The target is nucleoside 2-deoxyribosyltransferase from Prochlorococcus.

Target sequence: MKKKLYLANSYGFSKQTKKLLPEFIKIFQDLNIEVYEPFERTKHLINNKNYWAYEIAKTNFKDLNSCDCIFAIVNGNPPDEGVMVEIGIATALKKEIFLFRDDFRNCADSDQYPLNLMLFVGISKKNWQKNYFETLEDIKNPKKNFLKWAEWKK

Starting minibinder sequence: MTEEEVEAAEFLAREGLKIIRGEPPNVERIERVMRRFGRFVLELNGDDAAYDAFAARYTPAEFRRFNAGMRALFRADPGLKRRLRRLAQ

The two are predicted to dock like this:
Amino acid sequence: MKKKLYLANSYGFSKQTKKLLPEFIKIFQDLNIEVYEPFERTKHLINNKNYWAYEIAKTNFKDLNSCDCIFAIVNGNPPDEGVMVEIGIATALKKEIFLFRDDFRNCADSDQYPLNLMLFVGISKKNWQKNYFETLEDIKNPKKNFLKWAEWKK
Amino acid sequence: MTEEEVEAAEFLAREGLKIIRGEPPNVERIERVMRRFGRFVLELNGDDAAYDAFAARYTPAEFRRFNAGMRALFRADPGLKRRLRRLAQ
């Protein structure tokens, strides 16, 4: 049965950044992962009258809850607030958490983590770097946890 | 942003990529560029609109290389970020 990945991102908000998503999706699909990309999943809800924004949020929550992991693109200074909330939800639901940031800008409030420390509380204290990716190539690094997770069979 | 600012940022990223490759960066020229263009580097660091406008000049692959170079540069010289903060004061 395919593993399910929730691709948390703010790229879908603009036509320019939306072009960045296909490379991520290709990587995951090549690993036989079913990708839940929230903008594609919810595009049919936009401008349907009465509570369409709430229905987007409900759908995203339901999708995240159905997935085995969150893969969160945390570019930005700071990262998108919706993405950060979804990481918090995934933490509470005890999902596998993977973070991607190729933004060179540092937005941490300490020198121990590259971002707000609450984004890391659902990941190993000492080995968080194995769940943190700075390049597309690094996602498939066999020494890191994503490829191990993706290829692991019971 | 001016073409000189763009060229300065591109130079800094290239020097950072040299660090990744194990090649010695031109420290003296990096310092000169930072003194002259430090406000632009600070703007890219602190303003999402400026960062996005700069990024729009490049393909995704090109911009990922830019970010990799800049990351390497800032990691190799932690004092660089502190010097940039002084420009903001």

All structures and outcomes described here are computed predictions, not laboratory measurements.

## Positions 48 and 64

What happens when the binder takes D48L/R64V? Predicted binding is sharply reduced, so the starting design remains the parent sequence, the best so far. D48, on binder helix 3, forms a salt bridge with target R105. R64, on helix 4, pairs with target E23 and D102 and rests against L136. Leucine and valine cannot make salt bridges, and the mutant has no reliable modelled placement, though either swap could be responsible.

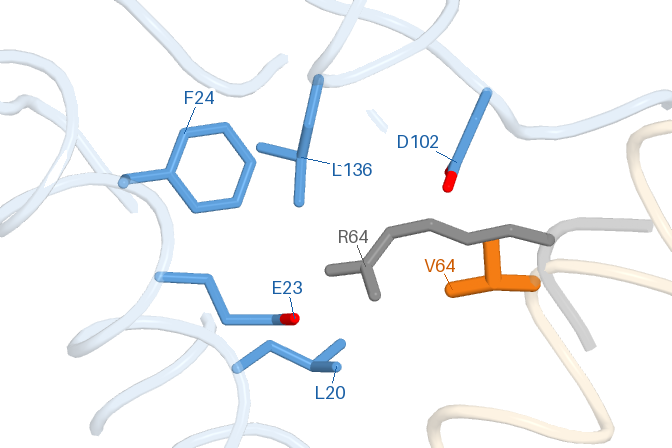
R64V near target L20, E23, F24, D102 and L136, with the old side chain gray, the new one orange and target residues blue. Throughout, dashed lines are the polar contacts of just the one model drawn; the text follows the consensus of the predictions, so the two can differ.

## Glutamate at 71

How does R71E fare? It is expected to reduce affinity greatly. R71, on binder helix 4, hydrogen-bonds to the backbone of target D102, lies against F104 and forms a salt bridge with E134. Glutamate brings a negative charge to this acidic patch, which probably explains why no convincing complex emerges.

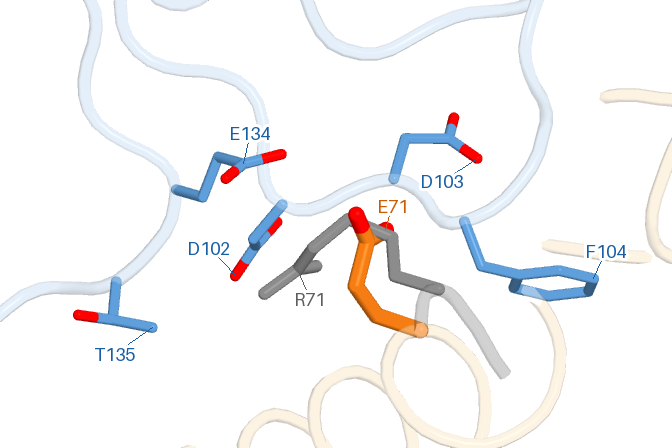
R71E beside target D102, D103, F104, E134 and T135.

## Histidine at 67

What does N67H do? The modelled interaction gets weaker, and the binder's position becomes uncertain. N67, on binder helix 4, nestles against target loop residues D102, D103 and F104 and hydrogen-bonds to the F104 backbone. Histidine can also form hydrogen bonds, but its rigid ring may fit this spot less well than an amide.

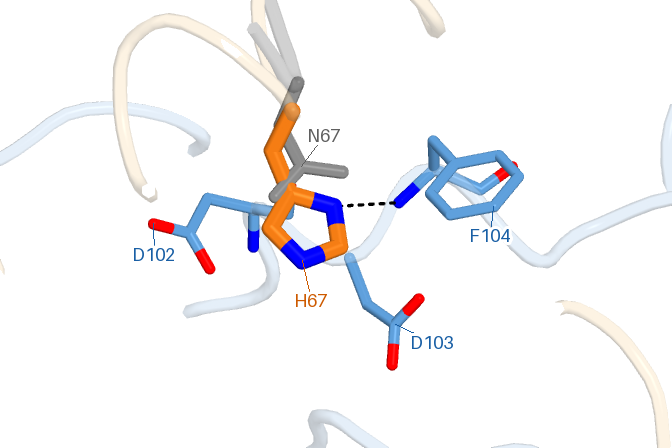
N67H with target D102, D103 and F104.

## Alanine at 71

And if the binder carries R71A? This is predicted to diminish binding, though less than R71E, and no clear binding mode is found. Alanine adds no repulsion but cannot reach target D102 or E134 as arginine does. The arginine's own contacts therefore seem to matter.

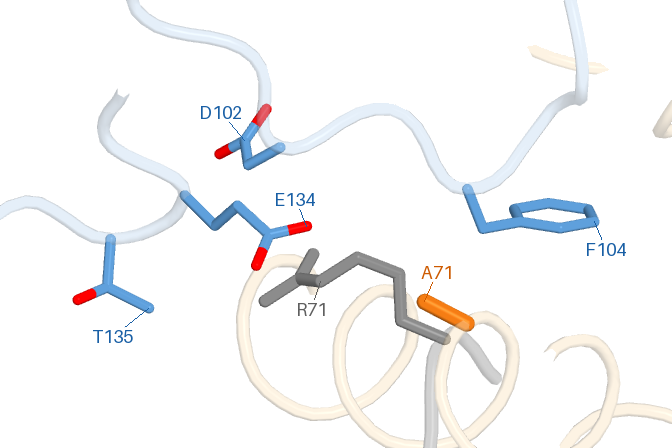
R71A near target D102, F104, E134 and T135.

## Glutamine at 48

What comes of D48Q? It is expected to enhance affinity, and the mutant becomes the parent sequence. The salt bridge to target R105 gives way to a hydrogen bond. Binder R71 also gains contact with target D102, while binder Y51 loses touch with D103. A longer, neutral side chain may meet R105 comfortably without bringing negative charge toward the acidic residues of the same loop.

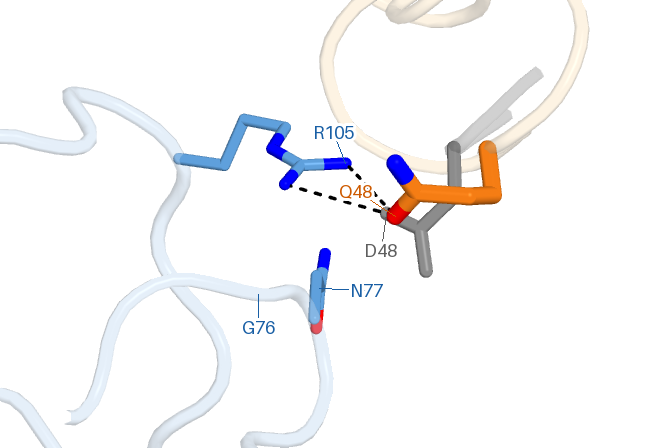
D48Q alongside target G76, N77 and R105.

## Tryptophan at 48

How does Q48W compare? Predicted binding is strongly reduced, with no dependable placement on the target. Tryptophan lacks the amide oxygen with which binder Q48 can accept a hydrogen bond from target R105, and its large ring may crowd the neighbouring loops.

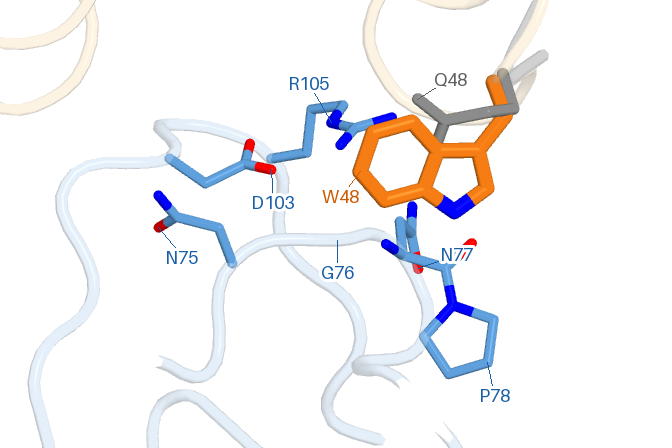
Q48W, laid onto the earlier design's pose, with target N75, G76, N77, P78, D103 and R105.

## Leucine at 81

What is the effect of K81L? Predicted binding is essentially unchanged, and the swap is not kept. On binder helix 5, lysine and leucine alike only graze target N106, so their chemistry probably counts for little here.

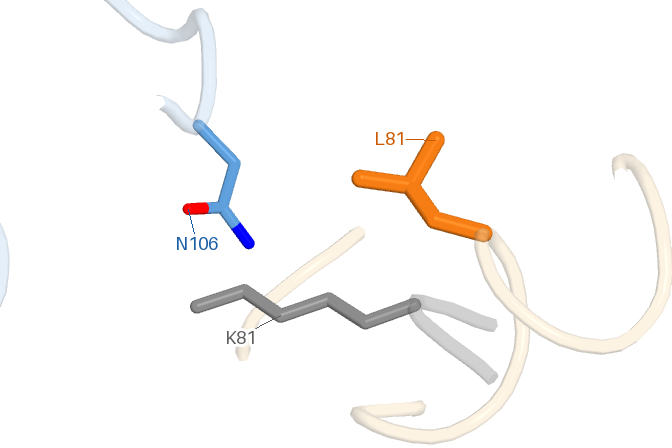
K81L next to target N106.

## Proline at 67

What follows from N67P? The modelled interaction gets much weaker, and the complex is poorly defined. Proline cannot supply the asparagine's hydrogen bond to the backbone of target F104. It may also distort binder helix 4, which carries much of the interface.

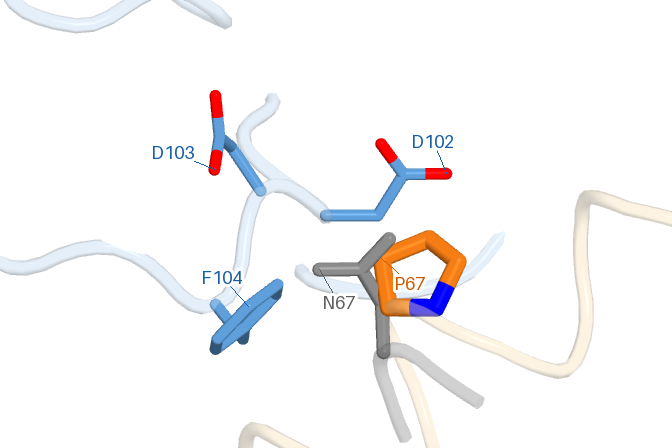
N67P beside target D102, D103 and F104.

## Positions 51 and 75

What does Y51L/R75L bring? The pair is predicted to diminish binding severely, leaving no trustworthy docked structure. Y51, on binder helix 3, lies against target F104 and R105, while R75, on helix 4, forms a salt bridge with target E134. The leucines remove a broad aromatic face and a positive charge, and the two losses cannot be weighed separately.

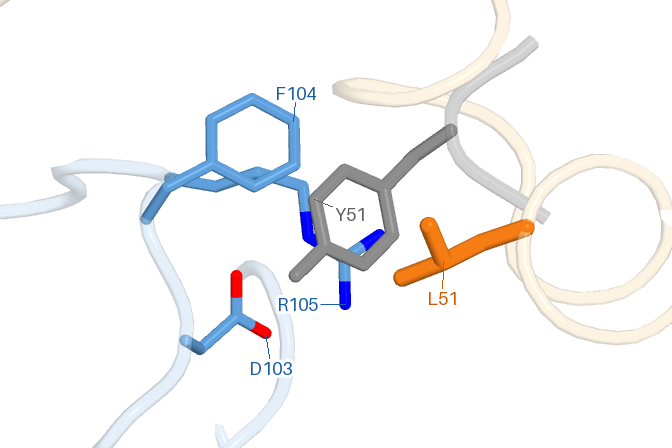
Y51L, one of the two swaps, with target D103, F104 and R105.

## Positions 71 and 81

How does the binder respond to R71Y/K81H? Predicted binding is greatly reduced, and its placement becomes unreliable. Binder R71 hydrogen-bonds to the backbones of target D102 and E134 and pairs with the charge of E134, a combination tyrosine cannot reproduce. K81 only brushes target N106, making R71Y the likelier cause, although neither swap is tested alone.

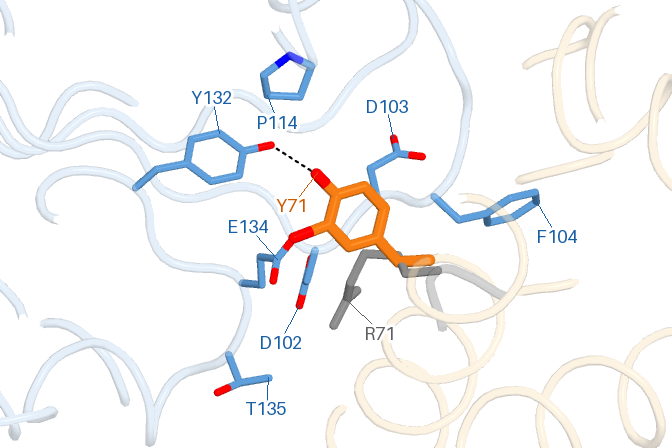
R71Y among target D102, D103, F104, P114, Y132, E134 and T135.

## Glutamine at 67

What happens with N67Q? The modelled interaction gets stronger, and this swap joins D48Q in the parent sequence. Glutamine keeps the contacts with target D102, D103 and F104, including the hydrogen bond to the F104 backbone, and binder Y51 regains contact with D103. Unlike histidine or proline, it preserves the amide, and its extra length may let that group sit better. The nearly identical contacts do not fully explain the gain.

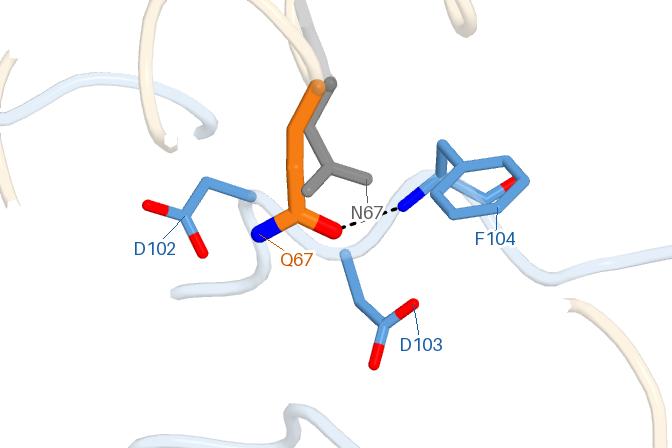
N67Q against target D102, D103 and F104.

## Glutamate at 71 on a new background

What does R71E do alongside Q48 and Q67? It is again expected to reduce affinity greatly, with no credible complex. Here binder R71 touches target F104 and hydrogen-bonds to the backbones of D102 and E134. Glutamate cannot donate those bonds and is probably repelled by both acidic side chains.

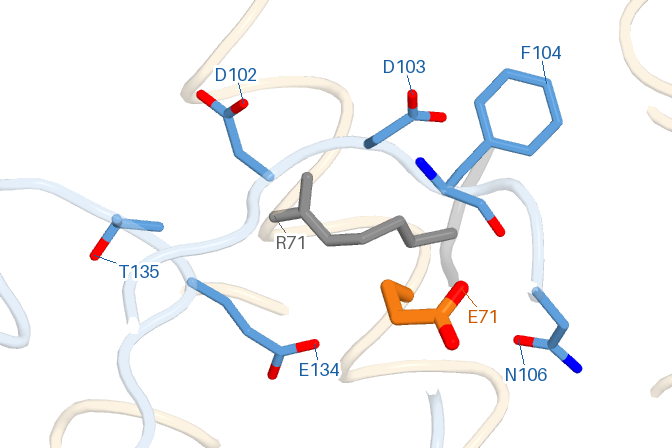
R71E near target D102, D103, F104, N106, E134 and T135.

## Lysine at 48

Where does Q48K lead? Predicted binding is much reduced. The hydrogen bond to target R105 disappears, the lysine finds no lasting partner, and binder Y51 loses contact with target D103. Aspartate and glutamine can both accept a hydrogen bond from arginine, whereas lysine cannot and likely repels it.

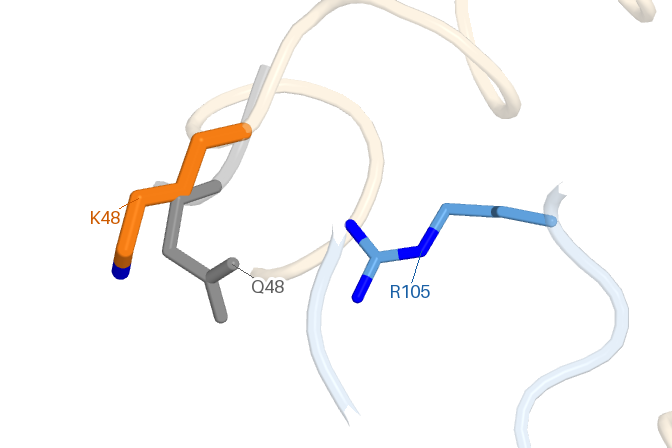
Q48K with target R105.

## Positions 70 and 74

What is the result of M70L/F74Y? The modelled interaction gets far weaker, and no well-defined binding mode remains. Both positions lie on binder helix 4. M70 presses against target F104, while F74, which touches F104 in the starting design, has no consistent target contact in this parent sequence. A branched leucine or an added hydroxyl could upset the greasy surface around that ring, but this mutant cannot tell them apart.

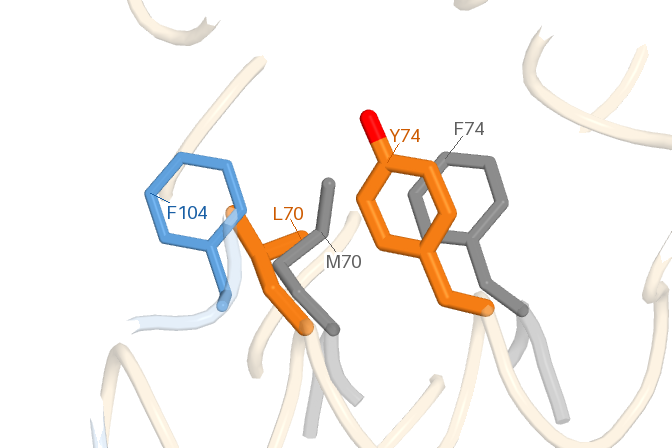
M70L/F74Y around target F104.

## Positions 45 and 81

What about N45Q/K81L? The pair is predicted to boost binding, and both swaps enter the parent sequence. On binder helix 2, Q45 keeps the backbone hydrogen bond to target N77 and the contact with R105, and adds a hydrogen bond to the N106 backbone. Binder K81 skims target N106 and D109, and L81 skims only N106. Since K81L alone made no predicted difference earlier, glutamine's longer reach is the likelier source of the gain, though N45Q is not tested by itself.

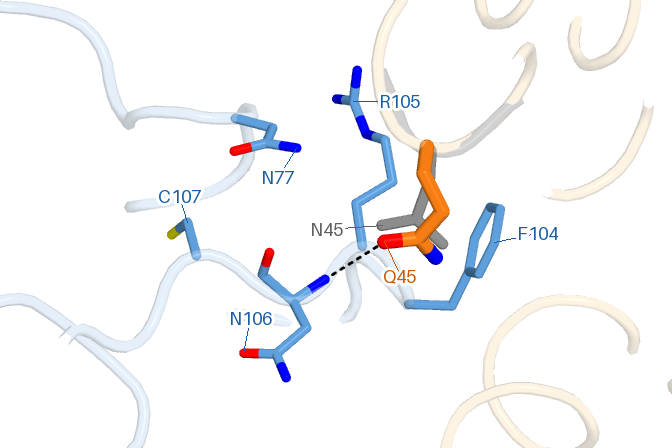
N45Q with target N77, F104, R105, N106 and C107.

## Valine at 34

How does M34V turn out? Predicted binding is about the same, and the parent sequence keeps its methionine. Neither side chain at this site on binder helix 2 makes sustained contact with the target. Binder L81 settles against target N106 in the mutant, without evident benefit.

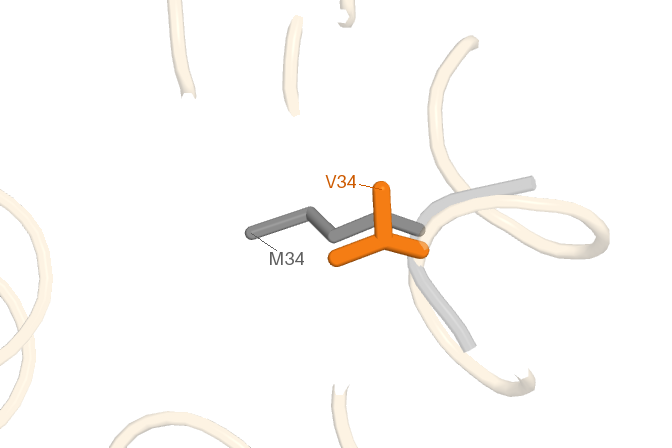
M34V, with no target residue close enough to be drawn.

## Leucine at 70

What does M70L do by itself? It is expected to reduce affinity and is not kept. Leucine still touches target F104, so no lost contact explains the result; flexible methionine may simply mould to the ring better. The larger predicted drop with M70L/F74Y suggests that F74Y adds a penalty, although the parent sequences differ.

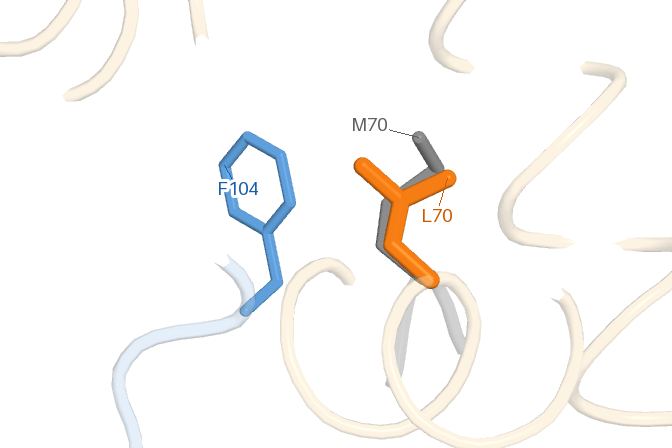
M70L beside target F104.

## What the target wants from a binder

The best design carries N45Q/D48Q/N67Q/K81L. Its predicted binding is greatly improved over the start, and its interface is modelled with confidence.

Final minibinder sequence: MTEEEVEAAEFLAREGLKIIRGEPPNVERIERVMRRFGRFVLELQGDQAAYDAFAARYTPAEFRRFQAGMRALFRADPGLLRRLRRLAQ

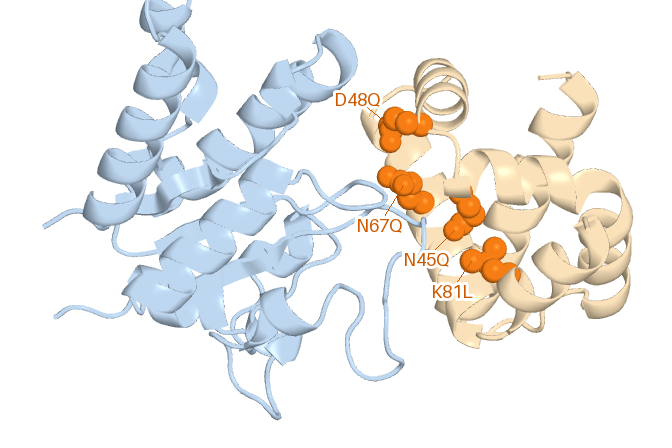
The whole final complex, with the target pale blue, the binder pale orange and the side chains that differ from the start as orange spheres.

The predictions favor a binder that grips the target loop from D102 to N106. Binder Y51, F66, M70 and F74 surround target F104 with aromatic and nonpolar side chains, and methionine is preferred to leucine at 70. Glutamines at binder positions 45, 48 and 67 supply hydrogen bonds, to the N106 backbone, to R105 and to the D102 and F104 backbones respectively.

Facing the target's acidic residues, the predictions favor keeping the binder's arginines: R64 for E23 and D102, and R71 and R75 for E134. The evidence is firmest for R71, since R64 and R75, like Y51 and F74, are changed only in double mutants. Binder P60 contacts target L20 but is untested, while the lone swaps at 34 and 81 make little predicted difference.

On the binder, the predictions argue against a negative charge or a shortened side chain at 71, a positive charge or bulky ring at 48, and histidine or proline at 67. They favor modest changes that preserve an existing polar contact and give it a little more reach.